The starting design is an antibody Fv of 239 residues, and the predictions cannot say with confidence how it sits on its target, an antibiotic biosynthesis monooxygenase from Sulfobacillus.

Target sequence: MVVLTAHYVTRPEDTDAILTDLATMTELVRMHEPGCAEYRVLRRVDQPHELLLYEAYQDQAALEAHSATAYFQEIVLGRIVPRLISRERTLWTVAGDPV

Starting design: VH: QVQLPESGPRLVKPSETLSLTCSVSGESISSSGKFWTWIRQHPGKGLEWIGNIFSIGITRYSPSLKTRLTISIDTSKNQFYLRLNSATAADTAVYYCARVEYGDEGNSLVVHYRVVWGQGTTVTVSS VL: DIVMTQSPLSLPVTPGEPASISCRSSQSLLASSVNSLLDWYLQKPGQSPQLLIYLNRNRASGVPDRFSGSGSGTYFTLKISRVEAEDVGVYYCMQRLQEPYTFGQGTKVEIK

In silico complex, binder last:
Amino acid sequence: MVVLTAHYVTRPEDTDAILTDLATMTELVRMHEPGCAEYRVLRRVDQPHELLLYEAYQDQAALEAHSATAYFQEIVLGRIVPRLISRERTLWTVAGDPV
Amino acid sequence: QVQLPESGPRLVKPSETLSLTCSVSGESISSSGKFWTWIRQHPGKGLEWIGNIFSIGITRYSPSLKTRLTISIDTSKNQFYLRLNSATAADTAVYYCARVEYGDEGNSLVVHYRVVWGQGTTVTVSS
Amino acid sequence: DIVMTQSPLSLPVTPGEPASISCRSSQSLLASSVNSLLDWYLQKPGQSPQLLIYLNRNRASGVPDRFSGSGSGTYFTLKISRVEAEDVGVYYCMQRLQEPYTFGQGTKVEIK
């Protein structure tokens, strides 16, 4: 299990449009990526323009397949990322799993 | 080196179907990181985006053309296609196919963006 | 649809001098403090269009540093610091903020 977190800081005026694009991403991932166990978009309670994506993939190959999809490249790289104030991605493993 | 020659009939009668092929050479059409686009150039009016197809078959269409438009892909032939039903004189244009590529820069907010165009093929819709 | 309006439509130039083309959008194209979803293309005579500038400020691979983009929001400028003879052709701005992606009507640059 490979877990990716992506912290997005948006301008407040862009947050709703970005959430709409992320809802489209969530549906496409659910439809086309059986290797993705979890794809969640979280909104920070006290700073609602800050988003956290929690993504769980069965293995590294499933994560690479996600990044290679044309819709990830169109929606995330082509529309969302250019609008962000900041983007930070961190990789995790499940605590207690073998390295 | 990628090349994208367009082909198909140069003359189409009104109400008939305009059909074009983009033949991709120099790389596989199923290569990751790329998607495939049709654009046309009207005489004296400039450029119009028609639509995209992703390697997994997902399409995005211009709303003004959507009801008449089909874009499809055949990975075994390394080709993608444009089909525009019920052609009118307004469909007279030079038709281009193009390959679009985005690069992920990790945590960077600047993505790499590359576009390669075909040479174009002229289609005239006339009786 | 987002309407893209270019000015001028015809631009006669003298080699060695600067040139400037403007592009206006009917809606803001600003995506972040540094990114606007606006690209510039050049179509040289007898050729297909080629990408010059993406995200308003980034030169495409192989594009000389005499080309630059500036502006934000609804108003953008392509500048050529020192025009060369190979710079003739039709310049287009394009927005990719929302579908349908739309182009300006073009600016024809030609030698006086």

Every structure here is predicted, and every verdict on binding is computed rather than measured. Residues are numbered sequentially along each chain, not by an antibody scheme. Each variant is made from, and compared with, the best design so far, called the incumbent.

## The first loop of each chain

What's the likely effect of heavy-chain F35H + light-chain L37Y, in CDR-H1 and CDR-L1, where neither old residue has an assignable contact?

Likely a loss in binding. Both new side chains can form hydrogen bonds, but the variant finds no settled position on the target, so there are no contacts to explain the result.

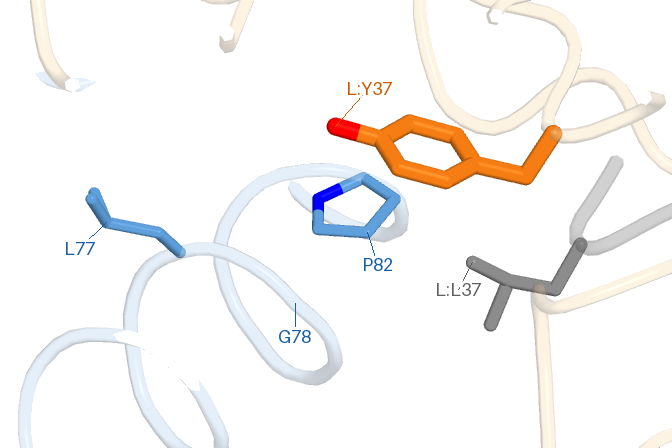
Light-chain L37Y is shown with target L77, G78 and P82, with the old side chain gray, the new one orange and target residues blue. These views use one predicted model apiece and draw its polar contacts as dashes; a bond that most other predictions lack is treated as absent in the text.

## Charges in CDR-H3

Should heavy-chain Y102D + G103L + G106R, with light-chain Y101F in CDR-L3, be considered a gain-of-binding variant?

No, it is predicted to lose binding. Replacing two glycines may restrict the shapes CDR-H3 can adopt, though that is conjecture when neither design docks reliably.

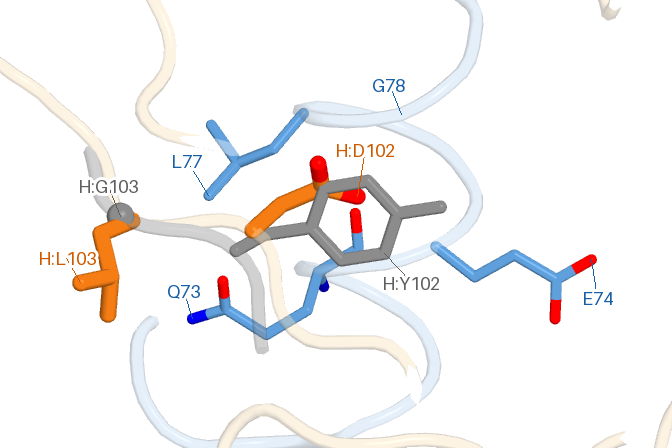
Heavy-chain Y102D + G103L appear with target Q73, E74, L77 and G78.

## Changes across three loops

How does heavy-chain F54Y + Y102N + N107I, with light-chain S32A, compare with the incumbent?

It is predicted to underperform. These changes redistribute polar groups across CDR-H2, CDR-H3 and CDR-L1, but the placement stays uncertain, and none can be singled out as the cause.

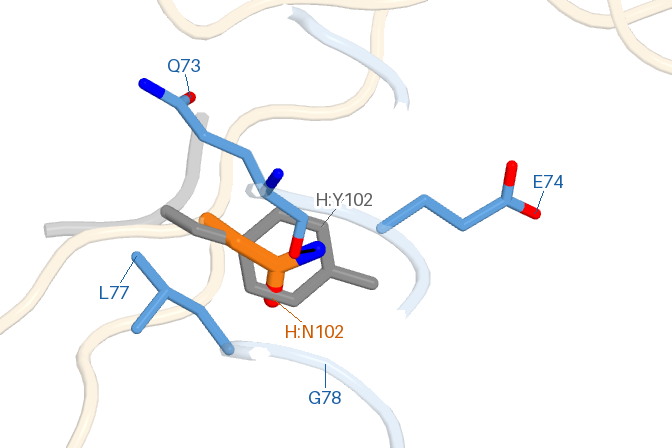
Heavy-chain Y102N appears with target Q73, E74, L77 and G78.

## Two polar rings

Is heavy-chain F35H + S55Y, in CDR-H1 and CDR-H2, predicted to be affinity-enhancing, affinity-reducing or neutral?

Affinity-reducing, by prediction. The new rings bring no trustworthy pose and hence no structural explanation.

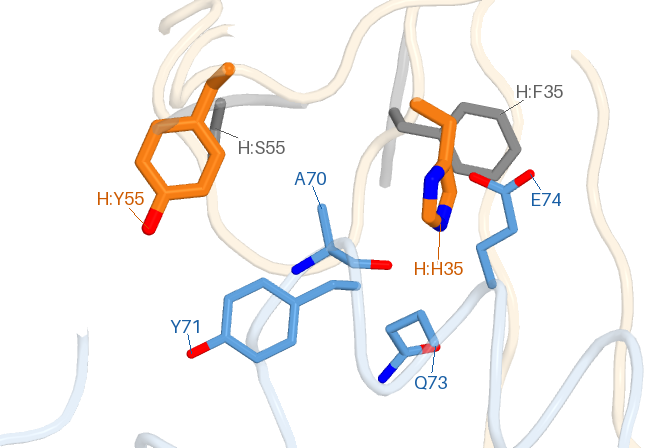
Heavy-chain F35H + S55Y are drawn with target A70, Y71, Q73 and E74.

## Swapping tyrosine and aspartate

Plainly, does heavy-chain S32N + Y102D + D104Y, with light-chain S32N, help or harm binding?

It is predicted to harm it. Tyrosine and aspartate trade places in CDR-H3, and each chain's first loop gains an asparagine, but the docking remains too uncertain to interpret. The starting design is still the incumbent.

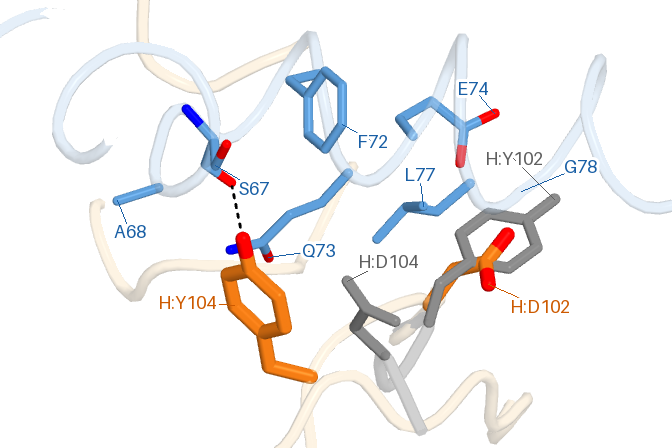
Heavy-chain D104Y + Y102D appear with target S67, A68, F72, Q73, E74, L77 and G78, the old binder laid onto the new pose.

## Two phenylalanines and two charges

What's the likely effect of heavy-chain F35H + F54M + D104G, one in each heavy-chain CDR, with light-chain Q98E in CDR-L3?

A gain in binding is predicted, and all four changes pass into the new incumbent. The Fv now has a definite pose against a helical stretch of the target. Heavy-chain H35 rests against target A70 and E74, hydrogen bonding to the A70 backbone and to E74, while heavy-chain M54 lies against target A70 and Y71. Heavy-chain G104 only grazes target L77, and light-chain E98 makes no lasting contact.

Histidine offers hydrogen bonds that phenylalanine cannot, and flexible methionine may fit the helix better than a rigid ring. Yet heavy-chain F35H also appears in two losing variants, so the credit belongs to the combination.

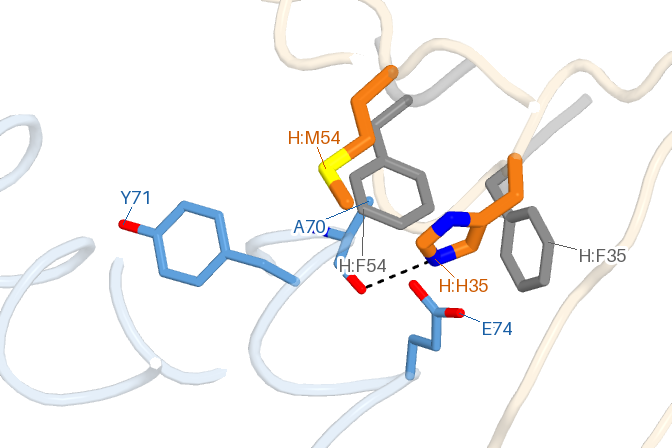
Heavy-chain F54M + F35H are shown with target A70, Y71 and E74.

## A serine in CDR-H1

Heavy-chain S32 rests against target A68. Should S32G count as a gain-of-binding variant?

No, it is expected to lose binding. The glycine merely brushes target A70, Q73 and E74, and the Fv shifts. Heavy-chain H35 and M54 both let go of target A70, although new contacts form with target E74, P82 and R83. The serine may help hold CDR-H1 where the histidine can reach the target backbone.

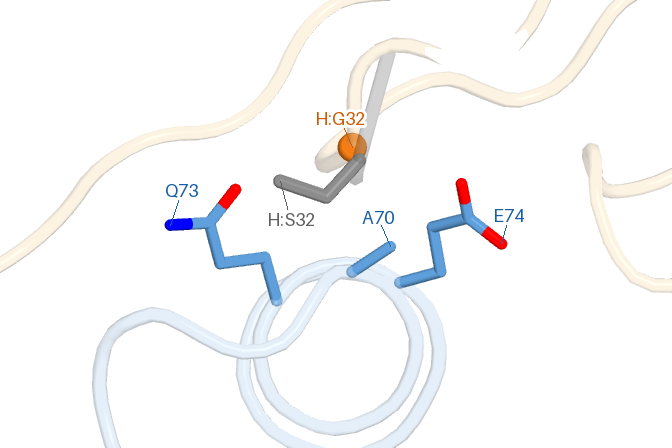
Heavy-chain S32G appears with target A70, Q73 and E74, the old binder laid onto the new pose.

## Arginine for tyrosine

Heavy-chain Y102, in CDR-H3, lies across target Q73, E74 and G78. How does Y102R compare with the incumbent?

It is predicted to fall far short, and the pose becomes uncertain. Arginine might seem a natural partner for target E74, but heavy-chain R60 already pairs with that acid. A glycine such as target G78 leaves a shallow patch on a helix, which probably suits a flat ring better than a flexible, charged chain.

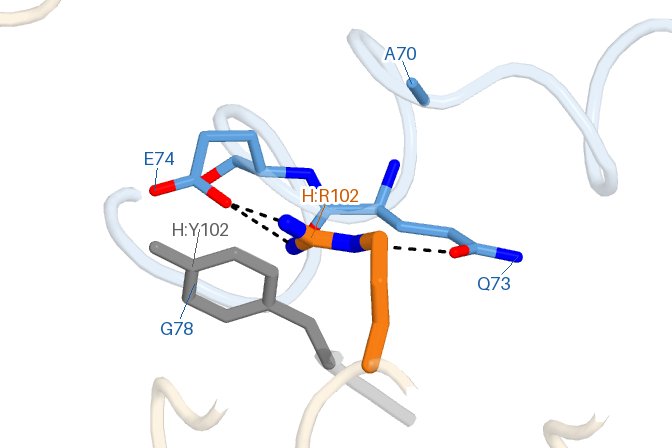
Heavy-chain Y102R is drawn with target A70, Q73, E74 and G78.

## CDR-H2 and a light-chain leucine

Heavy-chain M54 touches target A70 and Y71, heavy-chain I56 and I58 cover target H32 and Y71, and light-chain L30 meets target P82 and R83. How should heavy-chain M54L + I56N + I58Q, with light-chain L30E, be classified?

As strongly affinity-reducing in the prediction, with no dependable pose. Trading isoleucines for amides plausibly removes the hydrophobic cover around target Y71, though any of the four changes could contribute.

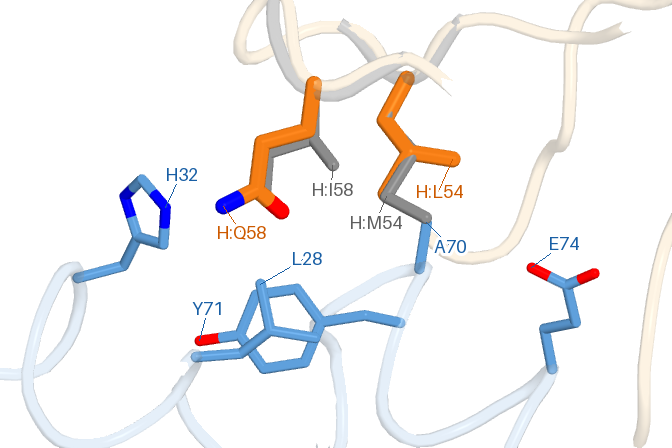
Heavy-chain M54L + I58Q appear with target L28, H32, A70, Y71 and E74, the variant laid onto the earlier design's pose.

## An arginine in CDR-L3

Light-chain R96 hydrogen bonds to the backbone of target G78. Does R96S help or harm?

It harms predicted binding, and the Fv no longer settles in one place. Serine is probably too short to span the same gap, and the arginine may also support the surrounding loops.

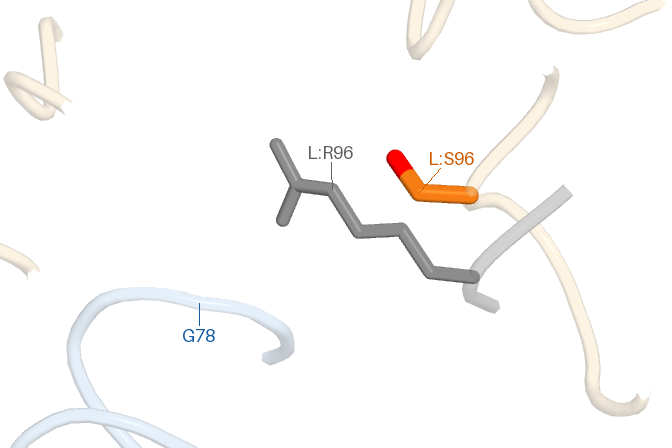
Light-chain R96S is shown with target G78.

## A leucine in CDR-H3

What's the likely effect of heavy-chain L109G, where the leucine leans on S86 in a target strand?

A large loss in binding is predicted, and the placement becomes unreliable. Glycine removes a hydrophobic side chain and loosens the backbone, either of which could unseat CDR-H3.

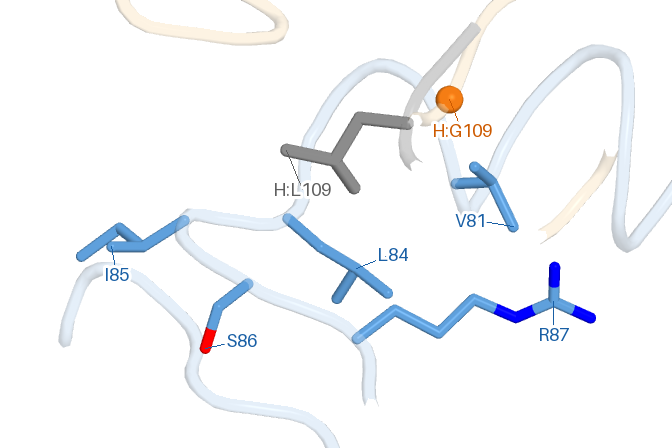
Heavy-chain L109G appears with target V81, L84, I85, S86 and R87.

## Histidines and tryptophans

Heavy-chain R60, in CDR-H2, forms a salt bridge with target E74, heavy-chain Y102 covers target Q73, E74 and G78, and heavy-chain G104 grazes target L77. Light-chain L30 touches target P82 and R83. Is heavy-chain R60H + Y102H + G104W, with light-chain L30W, a gain-of-binding variant?

No, computed binding drops sharply, and no clear pose survives. Histidine is shorter than arginine and mostly uncharged, so it is unlikely to keep the salt bridge, and the tryptophans may crowd the interface. These effects cannot be separated here.

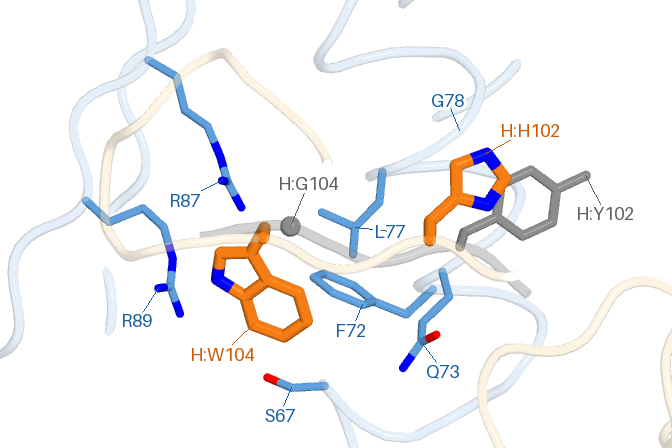
Heavy-chain Y102H + G104W are drawn with target S67, F72, Q73, L77, G78, R87 and R89.

## The third loop of each chain

The backbone of heavy-chain G106 hydrogen bonds to target R87, and light-chain R96 reaches the backbone of target G78. How does heavy-chain G106Q + light-chain R96T fare against the incumbent?

It is expected to underperform. The glutamine hydrogen bonds to target R89 instead, while the threonine finds no steady partner. Heavy-chain I58 also comes away from target H32 and Y71. The new bond and some fresh packing elsewhere apparently do not repay those losses.

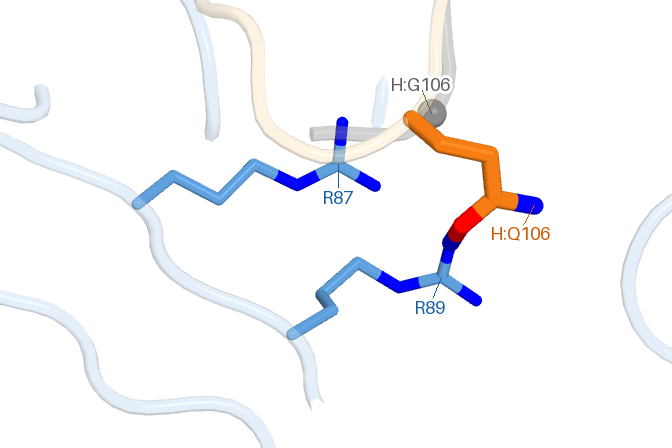
Heavy-chain G106Q appears with target R87 and R89.

## CDR-L1 and CDR-L2

Light-chain L37 sits against target P82 and R83, while light-chain R57 has no regular contact with the target. How should L37Y + R57S be classified?

It is predicted to be strongly affinity-enhancing, and both changes enter the incumbent. Light-chain Y37 lies against target R79 and R83, hydrogen bonding to the R79 backbone and to R83. Light-chain A31 now touches target P82, and light-chain S32 and N35 hydrogen bond to that proline's backbone. In exchange, light-chain R96 gives up its bond to target G78, and light-chain L30 eases off target R83.

Tyrosine suits arginines, offering a ring to lie against and a hydroxyl to bond with. It looks like the main contributor, but R57S is not tested separately, and removing a positive charge may help against this arginine-rich surface. L37Y also features in a losing variant of the starting design, so its value may depend on an established pose.

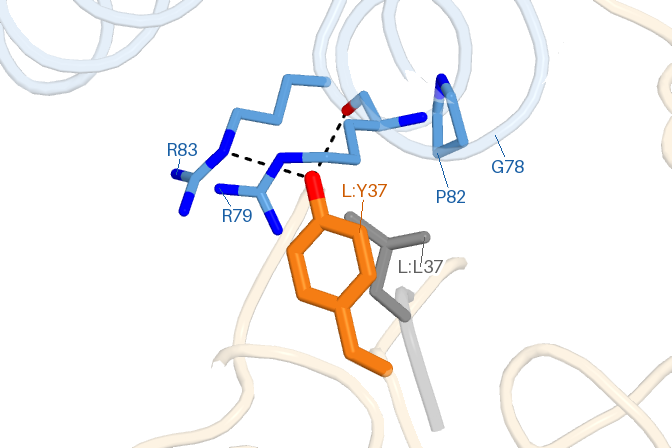
Light-chain L37Y is shown with target G78, R79, P82 and R83.

## The rim of CDR-L1

Light-chain L30 now only skims target R11 and R83. Does L30Q help or harm?

It helps predicted binding and is carried forward. Glutamine skims the same two residues, so the contacts do not explain the gain. A polar amide may simply suit a charged edge better than leucine does.

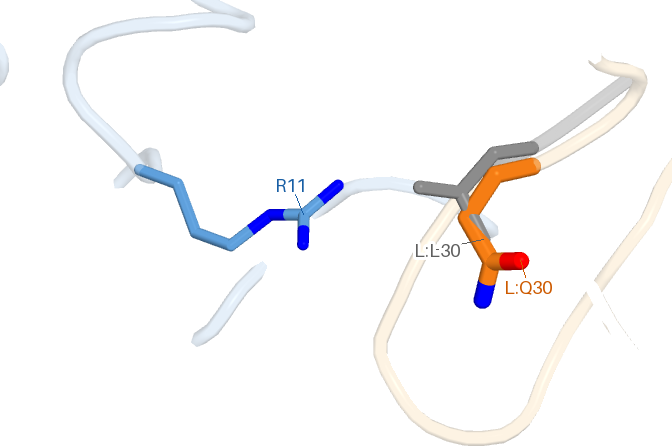
Light-chain L30Q appears with target R11.

## Revisiting starting residues

Heavy-chain H35 bonds to the target A70 backbone and touches E74, heavy-chain M54 meets target A70 and Y71, and heavy-chain G104 grazes target L77. Light-chain Y37 bonds to target R79 and R83. What's the likely effect of heavy-chain H35F + M54F + G104D with light-chain Y37L?

A large predicted loss in binding. Both phenylalanines touch target E74 but leave A70, and light-chain L37 touches target P82 without the tyrosine's hydrogen bonds. Heavy-chain R60 ends up near the like charge of target R79. Heavy-chain D104 does gain salt bridges with target R87 and R89, but these seem unable to offset the disruption along the helix.

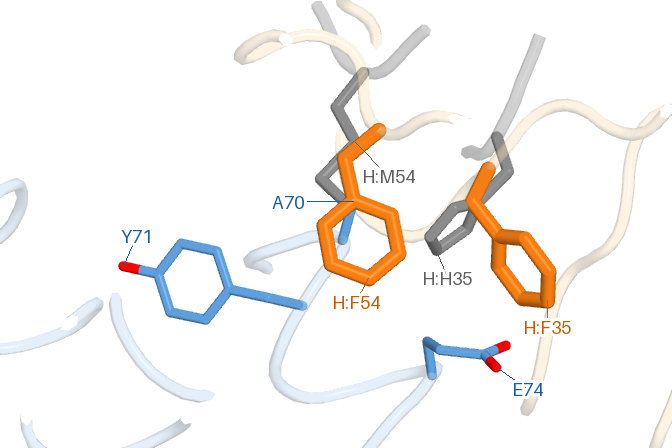
Heavy-chain M54F + H35F are drawn with target A70, Y71 and E74.

## Around target E74 and P82

Heavy-chain H35 engages target A70 and E74, and light-chain Y101 hydrogen bonds to that same acid. Light-chain N35 and L55 touch target P82, with N35 also bonding to its backbone. Is heavy-chain H35D, with light-chain N35M + L55W + Y101Q, a gain-of-binding variant?

No, modelled binding falls steeply, and the pose is no longer credible. Aspartate would put a negative charge beside target E74, and methionine cannot replace asparagine's hydrogen bond. Both are plausible causes, but neither is isolated.

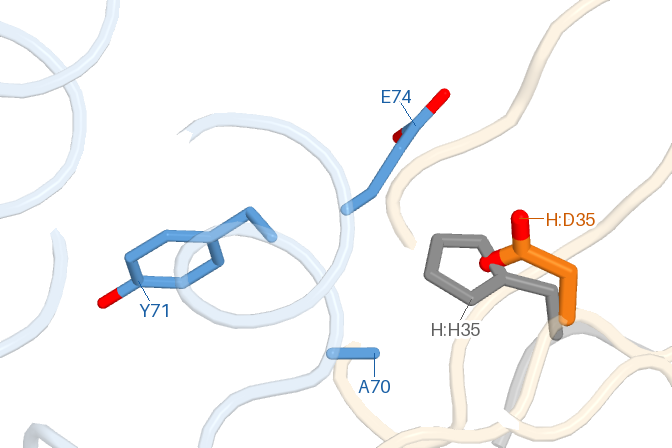
Heavy-chain H35D appears with target A70, Y71 and E74, the variant laid onto the earlier design's pose.

## Longer heavy-chain side chains

Heavy-chain S32 touches target A68, and heavy-chain I58 covers target H32 and Y71. Heavy-chain Y102 spans target Q73, E74 and G78, and heavy-chain G106 bonds to target R87. How does S32Y + I58M + Y102W + G106L compare with the incumbent?

It is predicted to underperform by a wide margin. Heavy-chain Y32 keeps target A68, and heavy-chain W102 adds target L77. However, heavy-chain M58 moves to target L28, and heavy-chain L106 rests on target R89, while heavy-chain S108 picks up a bond to target R87. Uncovering target Y71 may matter, but the contacts only partly explain so large a drop.

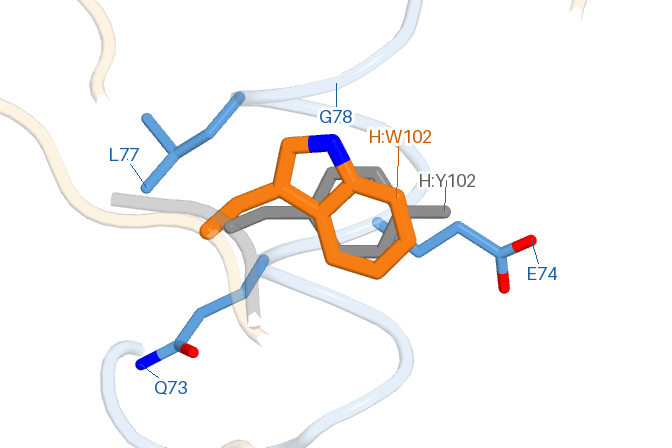
Heavy-chain Y102W is shown with target Q73, E74, L77 and G78.

## What the target wants

The best design carries heavy-chain F35H + F54M + D104G and light-chain L30Q + L37Y + R57S + Q98E. It has a confidently modelled interface and is predicted to bind far better than the start.

Final design: VH: QVQLPESGPRLVKPSETLSLTCSVSGESISSSGKHWTWIRQHPGKGLEWIGNIMSIGITRYSPSLKTRLTISIDTSKNQFYLRLNSATAADTAVYYCARVEYGGEGNSLVVHYRVVWGQGTTVTVSS VL: DIVMTQSPLSLPVTPGEPASISCRSSQSLQASSVNSYLDWYLQKPGQSPQLLIYLNSNRASGVPDRFSGSGSGTYFTLKISRVEAEDVGVYYCMQRLEEPYTFGQGTKVEIK

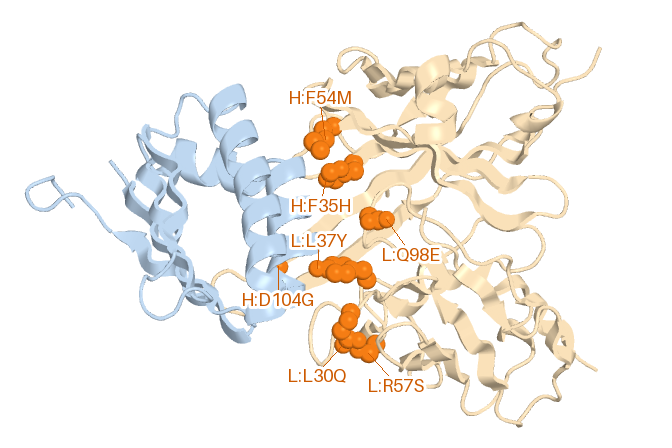
The whole final complex is shown with the target pale blue, the binder pale orange and side chains that differ from the start as orange spheres.

The predictions favor a binder that follows the target's helical surface from A68 to R83 and continues onto the strand. At one end, they favor serine at heavy-chain 32, histidine at heavy-chain 35 to bond with the target A70 backbone, and hydrophobic heavy-chain M54, I56 and I58 around target Y71. In the middle, heavy-chain R60 and light-chain Y101 give target E74 a countercharge and a hydrogen bond, while heavy-chain Y102 lays its ring over target G78.

Further along, they favor tyrosine at light-chain 37 against target R79 and R83, small hydrogen-bond donors at light-chain 32 and 35 for the target P82 backbone, and glutamine at light-chain 30 on the rim. Heavy-chain L109 supplies hydrophobic bulk against target V81, L84 and S86, while the backbone of heavy-chain E105 and G106 holds target R87.

Single changes argue against glycine at heavy-chain 32 or 109, arginine at heavy-chain 102 and serine at light-chain 96. Combined changes suggest, less firmly, avoiding polar replacements for the CDR-H2 isoleucines, another acid beside target E74, and any replacement of heavy-chain Y102 or G106.